User: The target is nicotinate ribosyltransferase.

Target sequence: MSDQVFIGHDYFNAWYVDGALKESAKPDYLNIETLMTVFPDADVYWMDDDMYDELLNGDDYPVDLRDVPLDRMRKIQ

Starting nanobody, numbered sequentially along the chain: QVQLVESGGRLVQTGGSLRLSCAASGDIYNILMMGWFRQAPGKEREFVAAIFIRSGIIYYADSVAGRFTISRDNAKNTVALQMNSLKPEDTAIYYCAADVRTRGGPNPLYWGQGTQVTVSS

Computed backbone of the complex, before any changes:
Amino acid sequence: MSDQVFIGHDYFNAWYVDGALKESAKPDYLNIETLMTVFPDADVYWMDDDMYDELLNGDDYPVDLRDVPLDRMRKIQ
Amino acid sequence: QVQLVESGGRLVQTGGSLRLSCAASGDIYNILMMGWFRQAPGKEREFVAAIFIRSGIIYYADSVAGRFTISRDNAKNTVALQMNSLKPEDTAIYYCAADVRTRGGPNPLYWGQGTQVTVSS
Repeated sequence: MSDQVFIGHDYFNAWYVDGALKESAKPDYLNIETLMTVFPDADVYWMDDDMYDELLNGDDYPVDLRDVPLDRMRKIQ
Repeated sequence: QVQLVESGGRLVQTGGSLRLSCAASGDIYNILMMGWFRQAPGKEREFVAAIFIRSGIIYYADSVAGRFTISRDNAKNTVALQMNSLKPEDTAIYYCAADVRTRGGPNPLYWGQGTQVTVSS
């Protein structure tokens, strides 16, 4: 069973599968609520604006989930 | 605005096969995901299968993996669910669902009317 991790923000979401970035997109292209409905066992994290600015600062999500500071994010599922 | 119409539900024997179809119309170019959910009497609606259009990811609930296959036809606005090795516990109303892009942010899924599948002993 593949491990799914979703990271949400008002401007840019990410979908990780088995620790690798599969897709990242604005919420209207990657709908976190849909993903939570399909993957009810997935871990879902949320970035506030300060974390988003600190982590991405206009860049893409890291390819490797190990480079995402999940322990500093709010877990919502 | 997307309209979803399911077809193909009927009575089949245990061990039988059945193919459901879902036709989408309206704002079909903004569909991000098409899938199937089901609801048996007295139970909550549960996920069955989905295909994510942009990524190409196909995902199945554990209860149907290996027995059911979701596919899109060449028109891209129809999705099908091939159901093999049917069991009585597969008896349910099957609903087509779609995730559709909107510029105002995430929206709830769009749902079809449902088609009844009954699997007899």

Model: The structures and binding outcomes described here are all computed predictions, not experimental measurements.

User: What happens when the nanobody receives Leu32Asn, Ser55Pro and Gly105Trp?

Model: This variant is disfavored by the calculation. In the parent sequence, Leu32 in CDR1 rests against target Tyr29, Ser55 in CDR2 grazes target Trp15 and Glu23, and Gly105 in CDR3 has no lasting contact. The variant cannot be placed reliably on the target, so the contacts do not reveal which mutation is responsible. The parent stays.

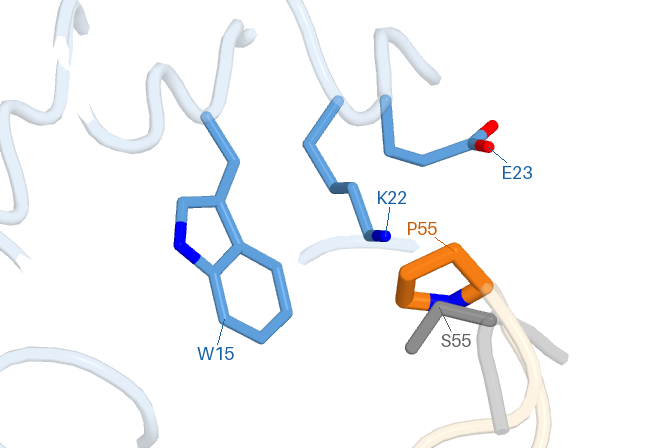
Ser55Pro near target Trp15, Lys22 and Glu23, with the old side chain in gray, the new one in orange and target residues in blue. Dashes in these pictures mark polar contacts in a single prediction; the text goes by what most predictions agree on, which may be fewer bonds.

User: What about Arg54Ser and Ser55Val in CDR2, with Pro106Arg in CDR3?

Model: Affinity is expected to stay about the same, so the parent is kept. Ser54 gives up the arginine's salt bridge to target Glu23 and its contact with target Tyr29, while Val55 now leans against that glutamate. Arg106 only brushes target Asn31 and Glu33. Perhaps the new packing offsets the lost salt bridge, or the bridge contributes little.

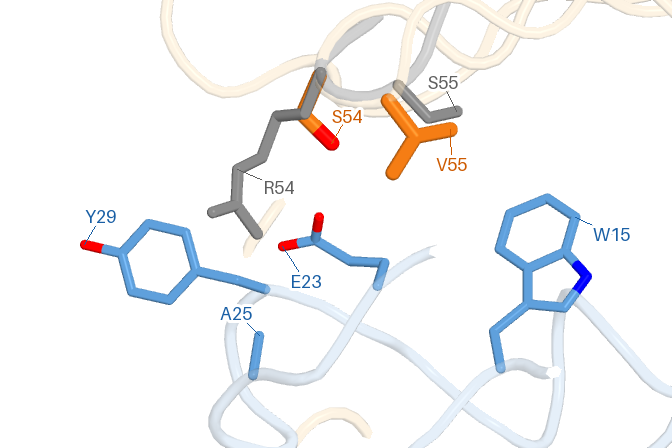
Arg54Ser and Ser55Val, with target Trp15, Glu23, Ala25 and Tyr29.

User: How do Ile57Arg, Arg101Tyr and Thr102Val fare?

Model: Together they are predicted to destabilize the complex greatly, leaving no dependable binding mode, and they are dropped. Ile57 in CDR2 lies against target Trp15 and Lys22, where an arginine could bring like charges together. In CDR3, Arg101 forms a salt bridge with target Asp28 and a hydrogen bond with target Tyr29, while Thr102 skims the same aspartate. Tyrosine cannot keep that salt bridge, but no mutation is isolated here.

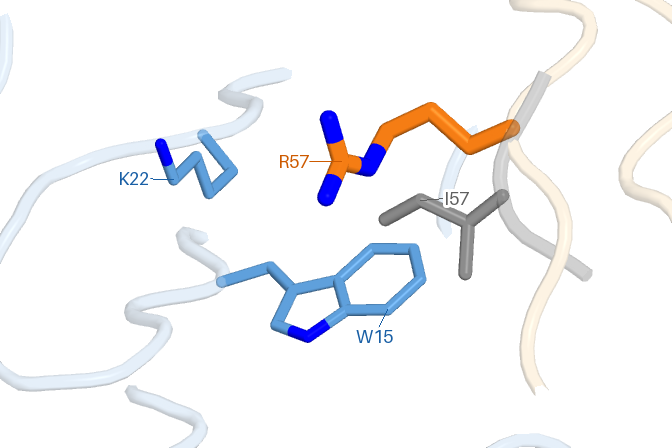
Ile57Arg beside target Trp15 and Lys22.

User: And Met33Gln, Ile57Leu and Asp99Asn?

Model: The calculation strongly disfavors them and finds no convincing placement, so the parent stands. Met33 in CDR1 lightly touches target Thr34, and Asp99 in CDR3 hydrogen-bonds to target Asn31 and Thr34. The mutations look mild, yet they make position 33 polar, shift the branch point at 57 and remove the charge at 99. Any of these could matter.

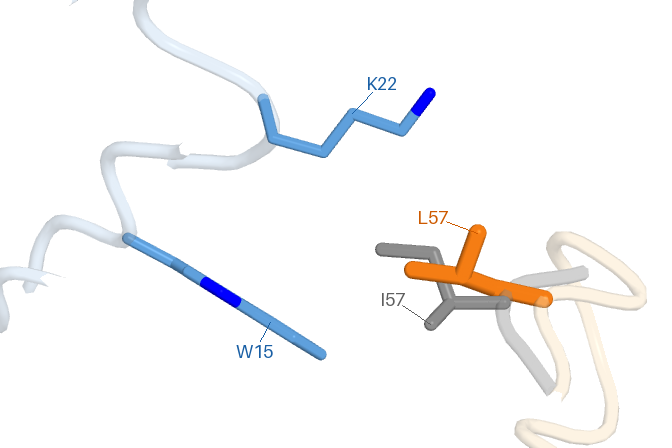
Ile57Leu near target Trp15 and Lys22, with the variant overlaid on the parent's pose.

User: What does Asp99Gly do alone?

Model: It is expected to reduce affinity sharply and is not kept. Glycine has no side chain to hydrogen-bond with target Asn31 and Thr34 or to sit against the threonine, and the model no longer settles on a bound arrangement. The aspartate probably anchors CDR3 at the start of the target's helix, though glycine may also loosen the loop itself.

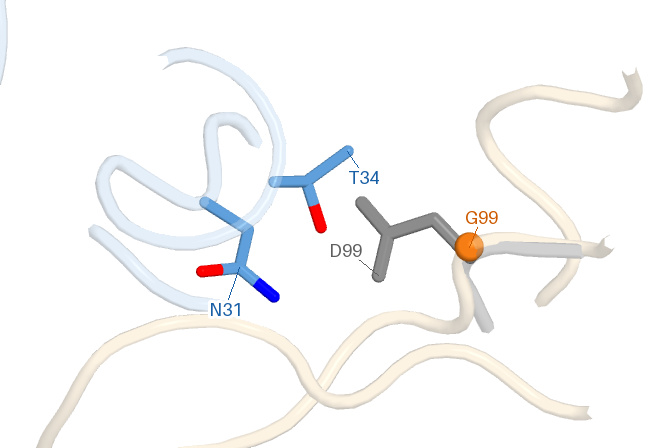
Asp99Gly near target Asn31 and Thr34, with the variant overlaid on the parent's pose.

User: What is the effect of Phe52Ser?

Model: This mutation is predicted to destabilize the complex severely, and the parent is retained. The CDR2 phenylalanine nestles among target Trp15, Leu35, Val38 and Phe39, a hydrophobic patch where strand and helix meet. With serine, no trustworthy complex emerges. A small polar side chain presumably leaves this patch unfilled.

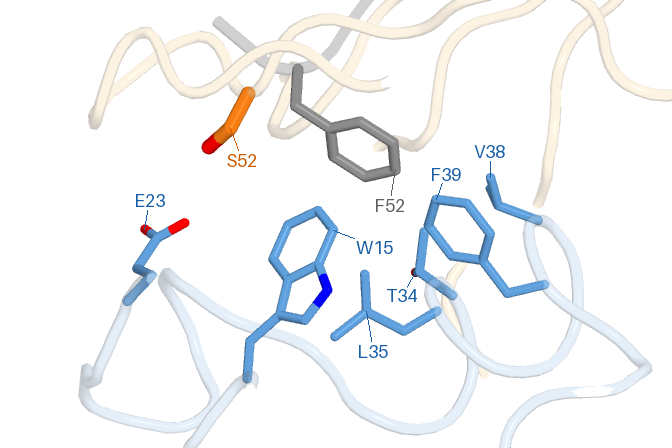
Phe52Ser, with target Trp15, Glu23, Thr34, Leu35, Val38 and Phe39.

User: How about Arg101Gly?

Model: The calculation is essentially indifferent to it, so the parent remains. The salt bridge to target Asp28 and the hydrogen bond to target Tyr29 disappear, leaving only a faint touch on the aspartate. Meanwhile, nanobody Asn30 reaches target Tyr29, and nanobody Pro106 settles against target Pro27 and Asn31. These contacts may compensate, and a salt bridge may be worth little if water solvates its charges well anyway.

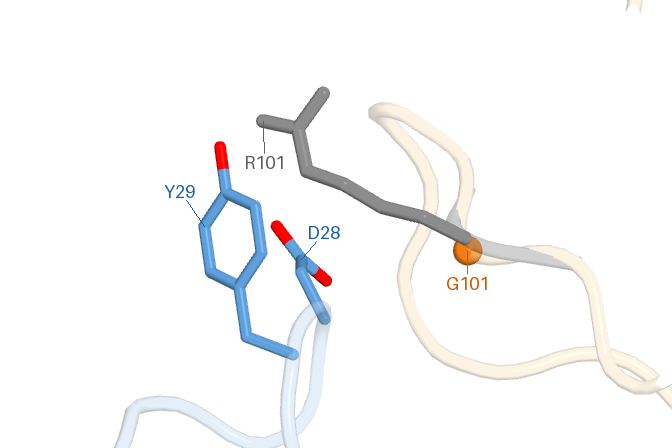
Arg101Gly beside target Asp28 and Tyr29.

User: What follows from Arg54Asn, Pro106Val and Leu109Asn?

Model: The variant is expected to reduce affinity greatly and is set aside, with no credible docking. It removes Arg54's salt bridge to target Glu23, replaces a proline that grazes target Asn31, and puts an amide where CDR3's Leu109 meets target Thr34. Positions 54 and 106 tolerate other substitutions in an earlier variant, which casts suspicion on the loss of Leu109 without proving it.

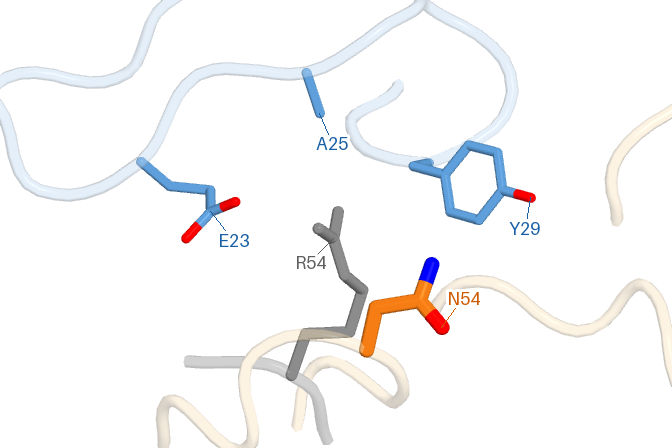
Arg54Asn, with target Glu23, Ala25 and Tyr29.

User: What if Leu32Asn and Ser55Pro are combined with Tyr59Arg?

Model: This combination is predicted to stabilize the complex and becomes the parent sequence. Asn32 keeps the leucine's contact with target Tyr29 and adds hydrogen bonds to the backbone of target Asp28 and Tyr29. Pro55 fits against target Trp15, Lys22 and Glu23, a closer engagement than serine's. In CDR2, Tyr59 simply rests on target Phe39, whereas Arg59 lies along target Val38 and Phe39 and hydrogen-bonds to the valine's backbone. Carbonyls at the end of a helix are natural partners for arginine.

Elsewhere, nanobody Pro106 gains contact with target Pro27 and Asn31, and nanobody Arg54 leaves target Tyr29. Since Asn32 and Pro55 also appear in the disfavored first variant, the difference lies in adding Arg59, omitting Trp105, or both.

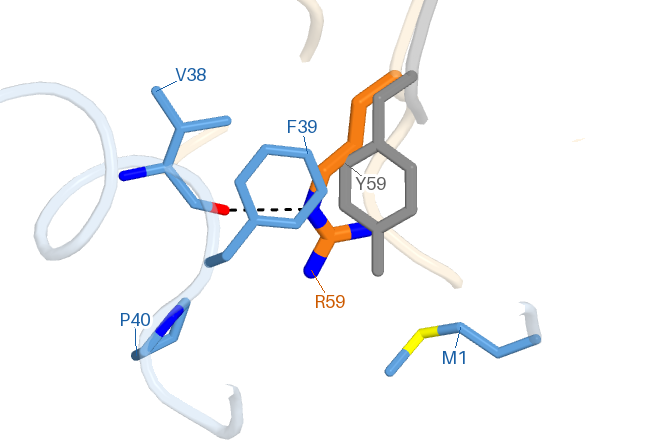
Tyr59Arg, with target Met1, Val38, Phe39 and Pro40.

User: What does Asn30Asp do to this parent?

Model: It is favored by the calculation and carried forward. This CDR1 position goes from no stable contact to merely brushing target Tyr29, which hardly explains the gain. The interface shifts elsewhere: nanobody Met33, Ala50 and Leu109 gain contacts with target Thr34, Val38 and Thr37, respectively. Nanobody Pro106 loses its packing, and nanobody Asn107 loses its backbone hydrogen bond to target Asn31. The benefit may be indirect, through closer seating on the helix.

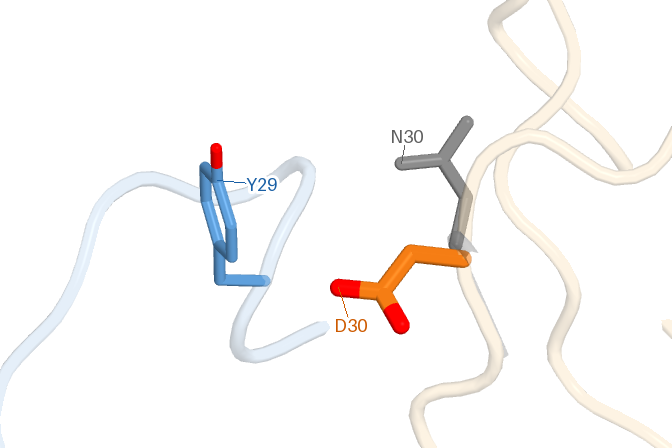
Asn30Asp beside target Tyr29.

User: And Ile31Pro, Gly105Trp and Asn107Gln?

Model: These are expected to enhance affinity, and the variant becomes the parent. Pro31, like the isoleucine, makes no lasting target contact, though it may stiffen CDR1. Trp105 just reaches target Asp28. Gln107 makes a backbone hydrogen bond with target Asn31, which the asparagine only grazes, and nanobody Pro106 returns to target Pro27.

There are losses too: the hydrogen bonds from nanobody Asn32 to target Asp28 and from nanobody Asp99 to target Thr34, and nanobody Ile57's contact with target Lys22. No single mutation can take the credit, but Trp105 is evidently acceptable in this setting.

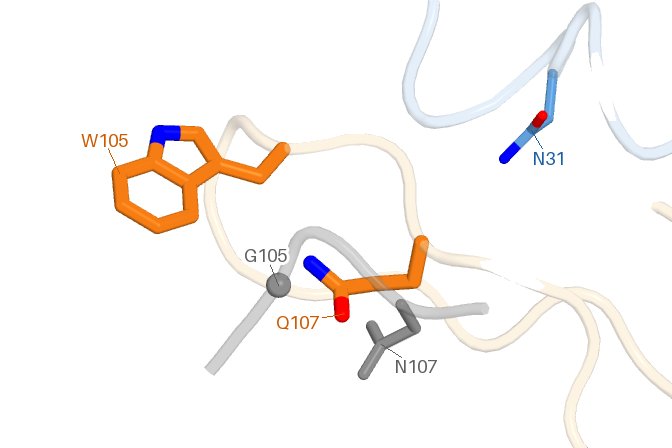
Asn107Gln and Gly105Trp, with target Asn31.

User: What comes of Phe52Ile, Pro55Phe and Gln107Asn?

Model: They are heavily disfavored by the calculation and are not adopted. No reliable complex remains. Isoleucine is hydrophobic but may not cover the target patch as Phe52 does, while phenylalanine may crowd Pro55's spot by target Trp15, Lys22 and Glu23. Reverting Gln107 also puts the hydrogen bond with target Asn31 at risk. These effects cannot be separated.

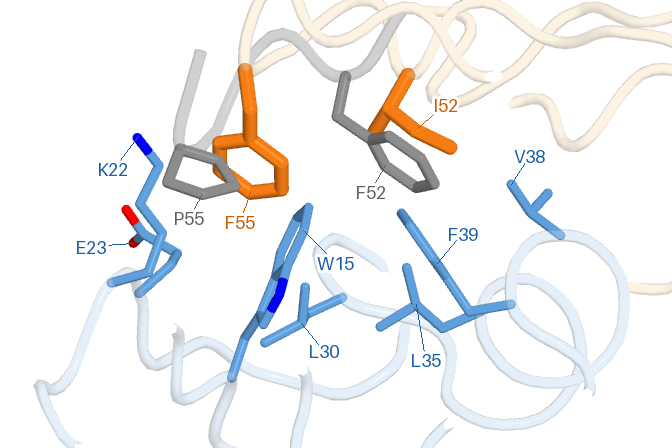
Phe52Ile and Pro55Phe, with target Trp15, Lys22, Glu23, Leu30, Leu35, Val38 and Phe39.

User: How do Pro55Ile, Arg59Tyr and Asp99Asn compare with the parent?

Model: A large reduction in affinity is expected, with no well-defined binding mode, so the parent stays. The variant gives up proline's rigid ring against the target's strands and the arginine that bonds to the backbone of target Val38. It also neutralizes Asp99, which in this parent only nestles against target Thr34. Both variants containing Asp99Asn fare badly, but each carries other mutations.

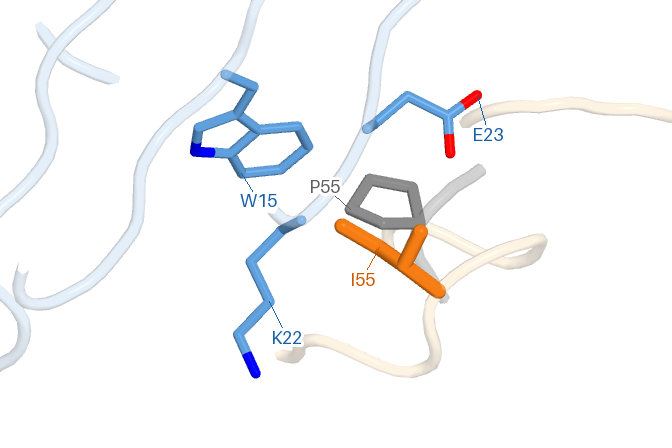
Pro55Ile beside target Trp15, Lys22 and Glu23.

User: What about Trp105Asn alone?

Model: The predicted stability of the complex is about unchanged, and Trp105 is retained. Either side chain only skims target Asp28, although with asparagine the neighboring nanobody Gly104 gains a backbone hydrogen bond to that residue. This suggests the large ring is not needed for the earlier gain.

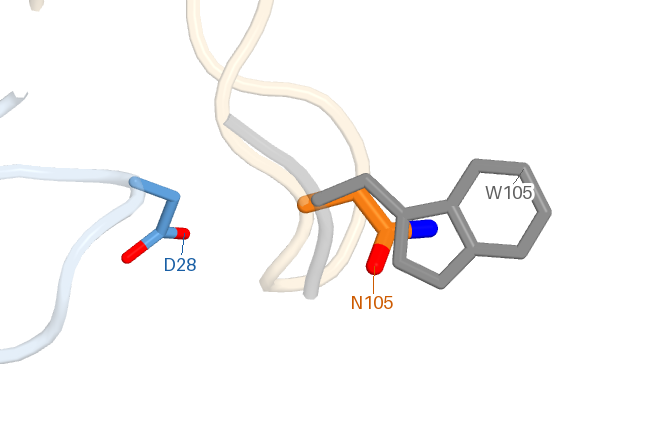
Trp105Asn beside target Asp28.

User: And Arg59Leu?

Model: It is predicted to destabilize the complex, so arginine stays. Leucine still contacts target Phe39 but cannot hydrogen-bond to the backbone of target Val38. Nanobody Ala50 loses target Val38 and nanobody Phe52 loses target Phe39, while framework Phe37 and nanobody Trp111 pick up target Val38 and Thr37, respectively. Hydrophobic contact alone seems insufficient here, and arginine's hydrogen bond may help hold CDR2 in place.

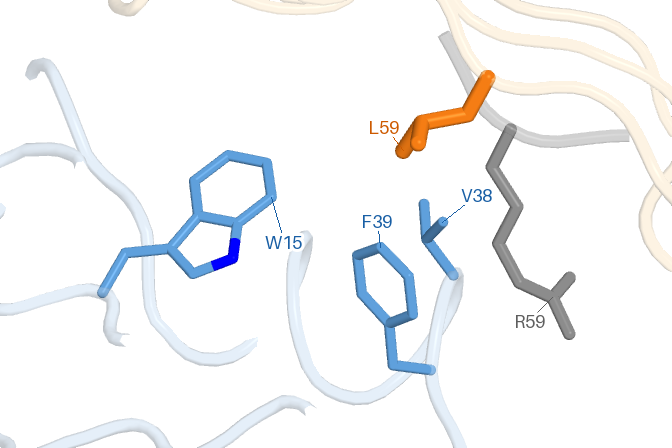
Arg59Leu, with target Trp15, Val38 and Phe39.

User: What do Pro55Arg, Arg59Gly and Pro106Arg do?

Model: The calculation disfavors them by a wide margin and cannot position the nanobody with confidence, so the parent is unchanged. Gly59 lacks the side chain that engages target Val38 and Phe39. The new arginines replace compact rings, Pro55 beside target Trp15, Lys22 and Glu23, and Pro106 against target Pro27. Losing Arg59 is already unfavorable with leucine, but the share of each mutation here is unknown.

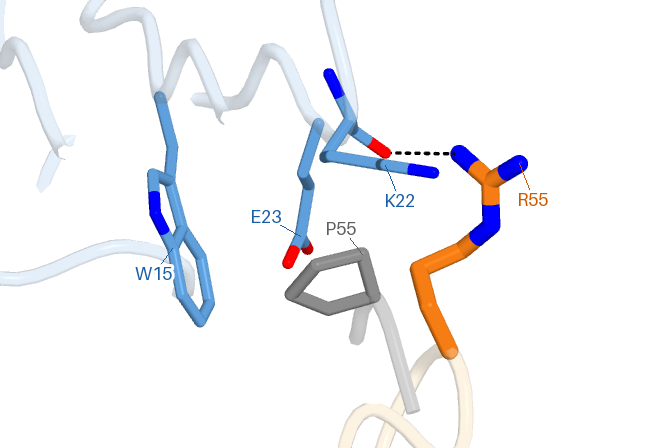
Pro55Arg near target Trp15, Lys22 and Glu23.

User: What is the outcome of Phe52Lys, Arg54Trp and Gly104Arg?

Model: They are expected to reduce affinity drastically and are discarded, as no dependable complex is modelled. Lys52 would put a charge in the target's hydrophobic patch, and Trp54 cannot form the salt bridge to target Glu23. Arg104 adds bulk where glycine only brushes target Asp28. Losing Phe52 is a plausible cause given the serine result, though it is not isolated here.

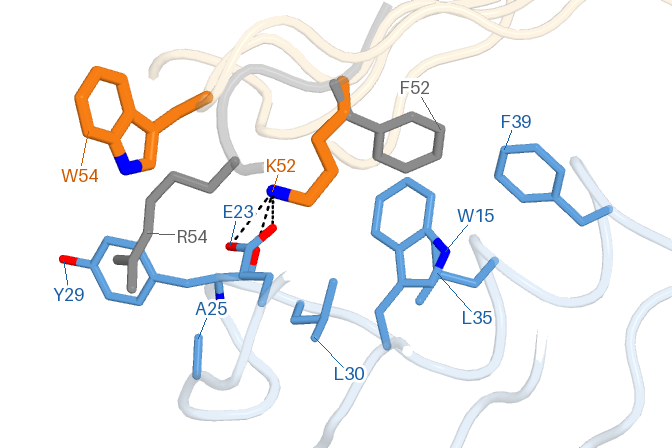
Phe52Lys and Arg54Trp, with target Trp15, Glu23, Ala25, Tyr29, Leu30, Leu35 and Phe39.

User: Which design is best overall?

Model: It is the current parent, carrying Asn30Asp, Ile31Pro, Leu32Asn, Ser55Pro, Tyr59Arg, Gly105Trp and Asn107Gln. The calculation favors it strongly over the starting nanobody and models its interface with confidence.

Final sequence: QVQLVESGGRLVQTGGSLRLSCAASGDIYDPNMMGWFRQAPGKEREFVAAIFIRPGIIRYADSVAGRFTISRDNAKNTVALQMNSLKPEDTAIYYCAADVRTRGWPQPLYWGQGTQVTVSS

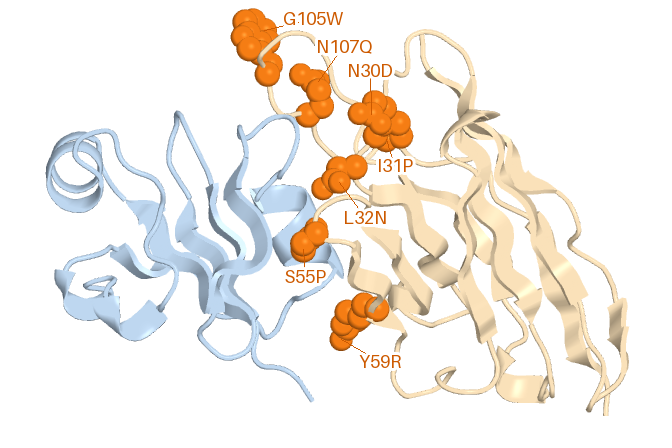
The final complex, with the target in pale blue, the nanobody in pale orange and side chains that differ from the start as orange spheres.

User: What does this target want from a binder?

Model: The predictions favor an aromatic ring at nanobody position 52, filling the patch around target Trp15, Leu35, Val38 and Phe39. They also favor arginine at 59, bonding to the backbone of target Val38, and aspartate at 99, against target Thr34. Nanobody Met33, Phe37, Phe47, Ala50 and Leu109 provide nonpolar cover for the target's helix, though none is tested alone.

Around this core, nanobody Asp30 helps, apparently indirectly. Nanobody Pro55 against the target's strands, Asn32 bonding to target Tyr29 and Gln107 at target Asn31 belong to favored combinations, with their individual contributions unresolved. Nanobody positions 101 and 105 seem tolerant, and the salt bridges to target Glu23 and Asp28 each appear replaceable.

The calculations argue against shrinking Phe52 or making it polar, stripping away the Asp99 side chain, and trading Arg59 for a purely hydrophobic residue.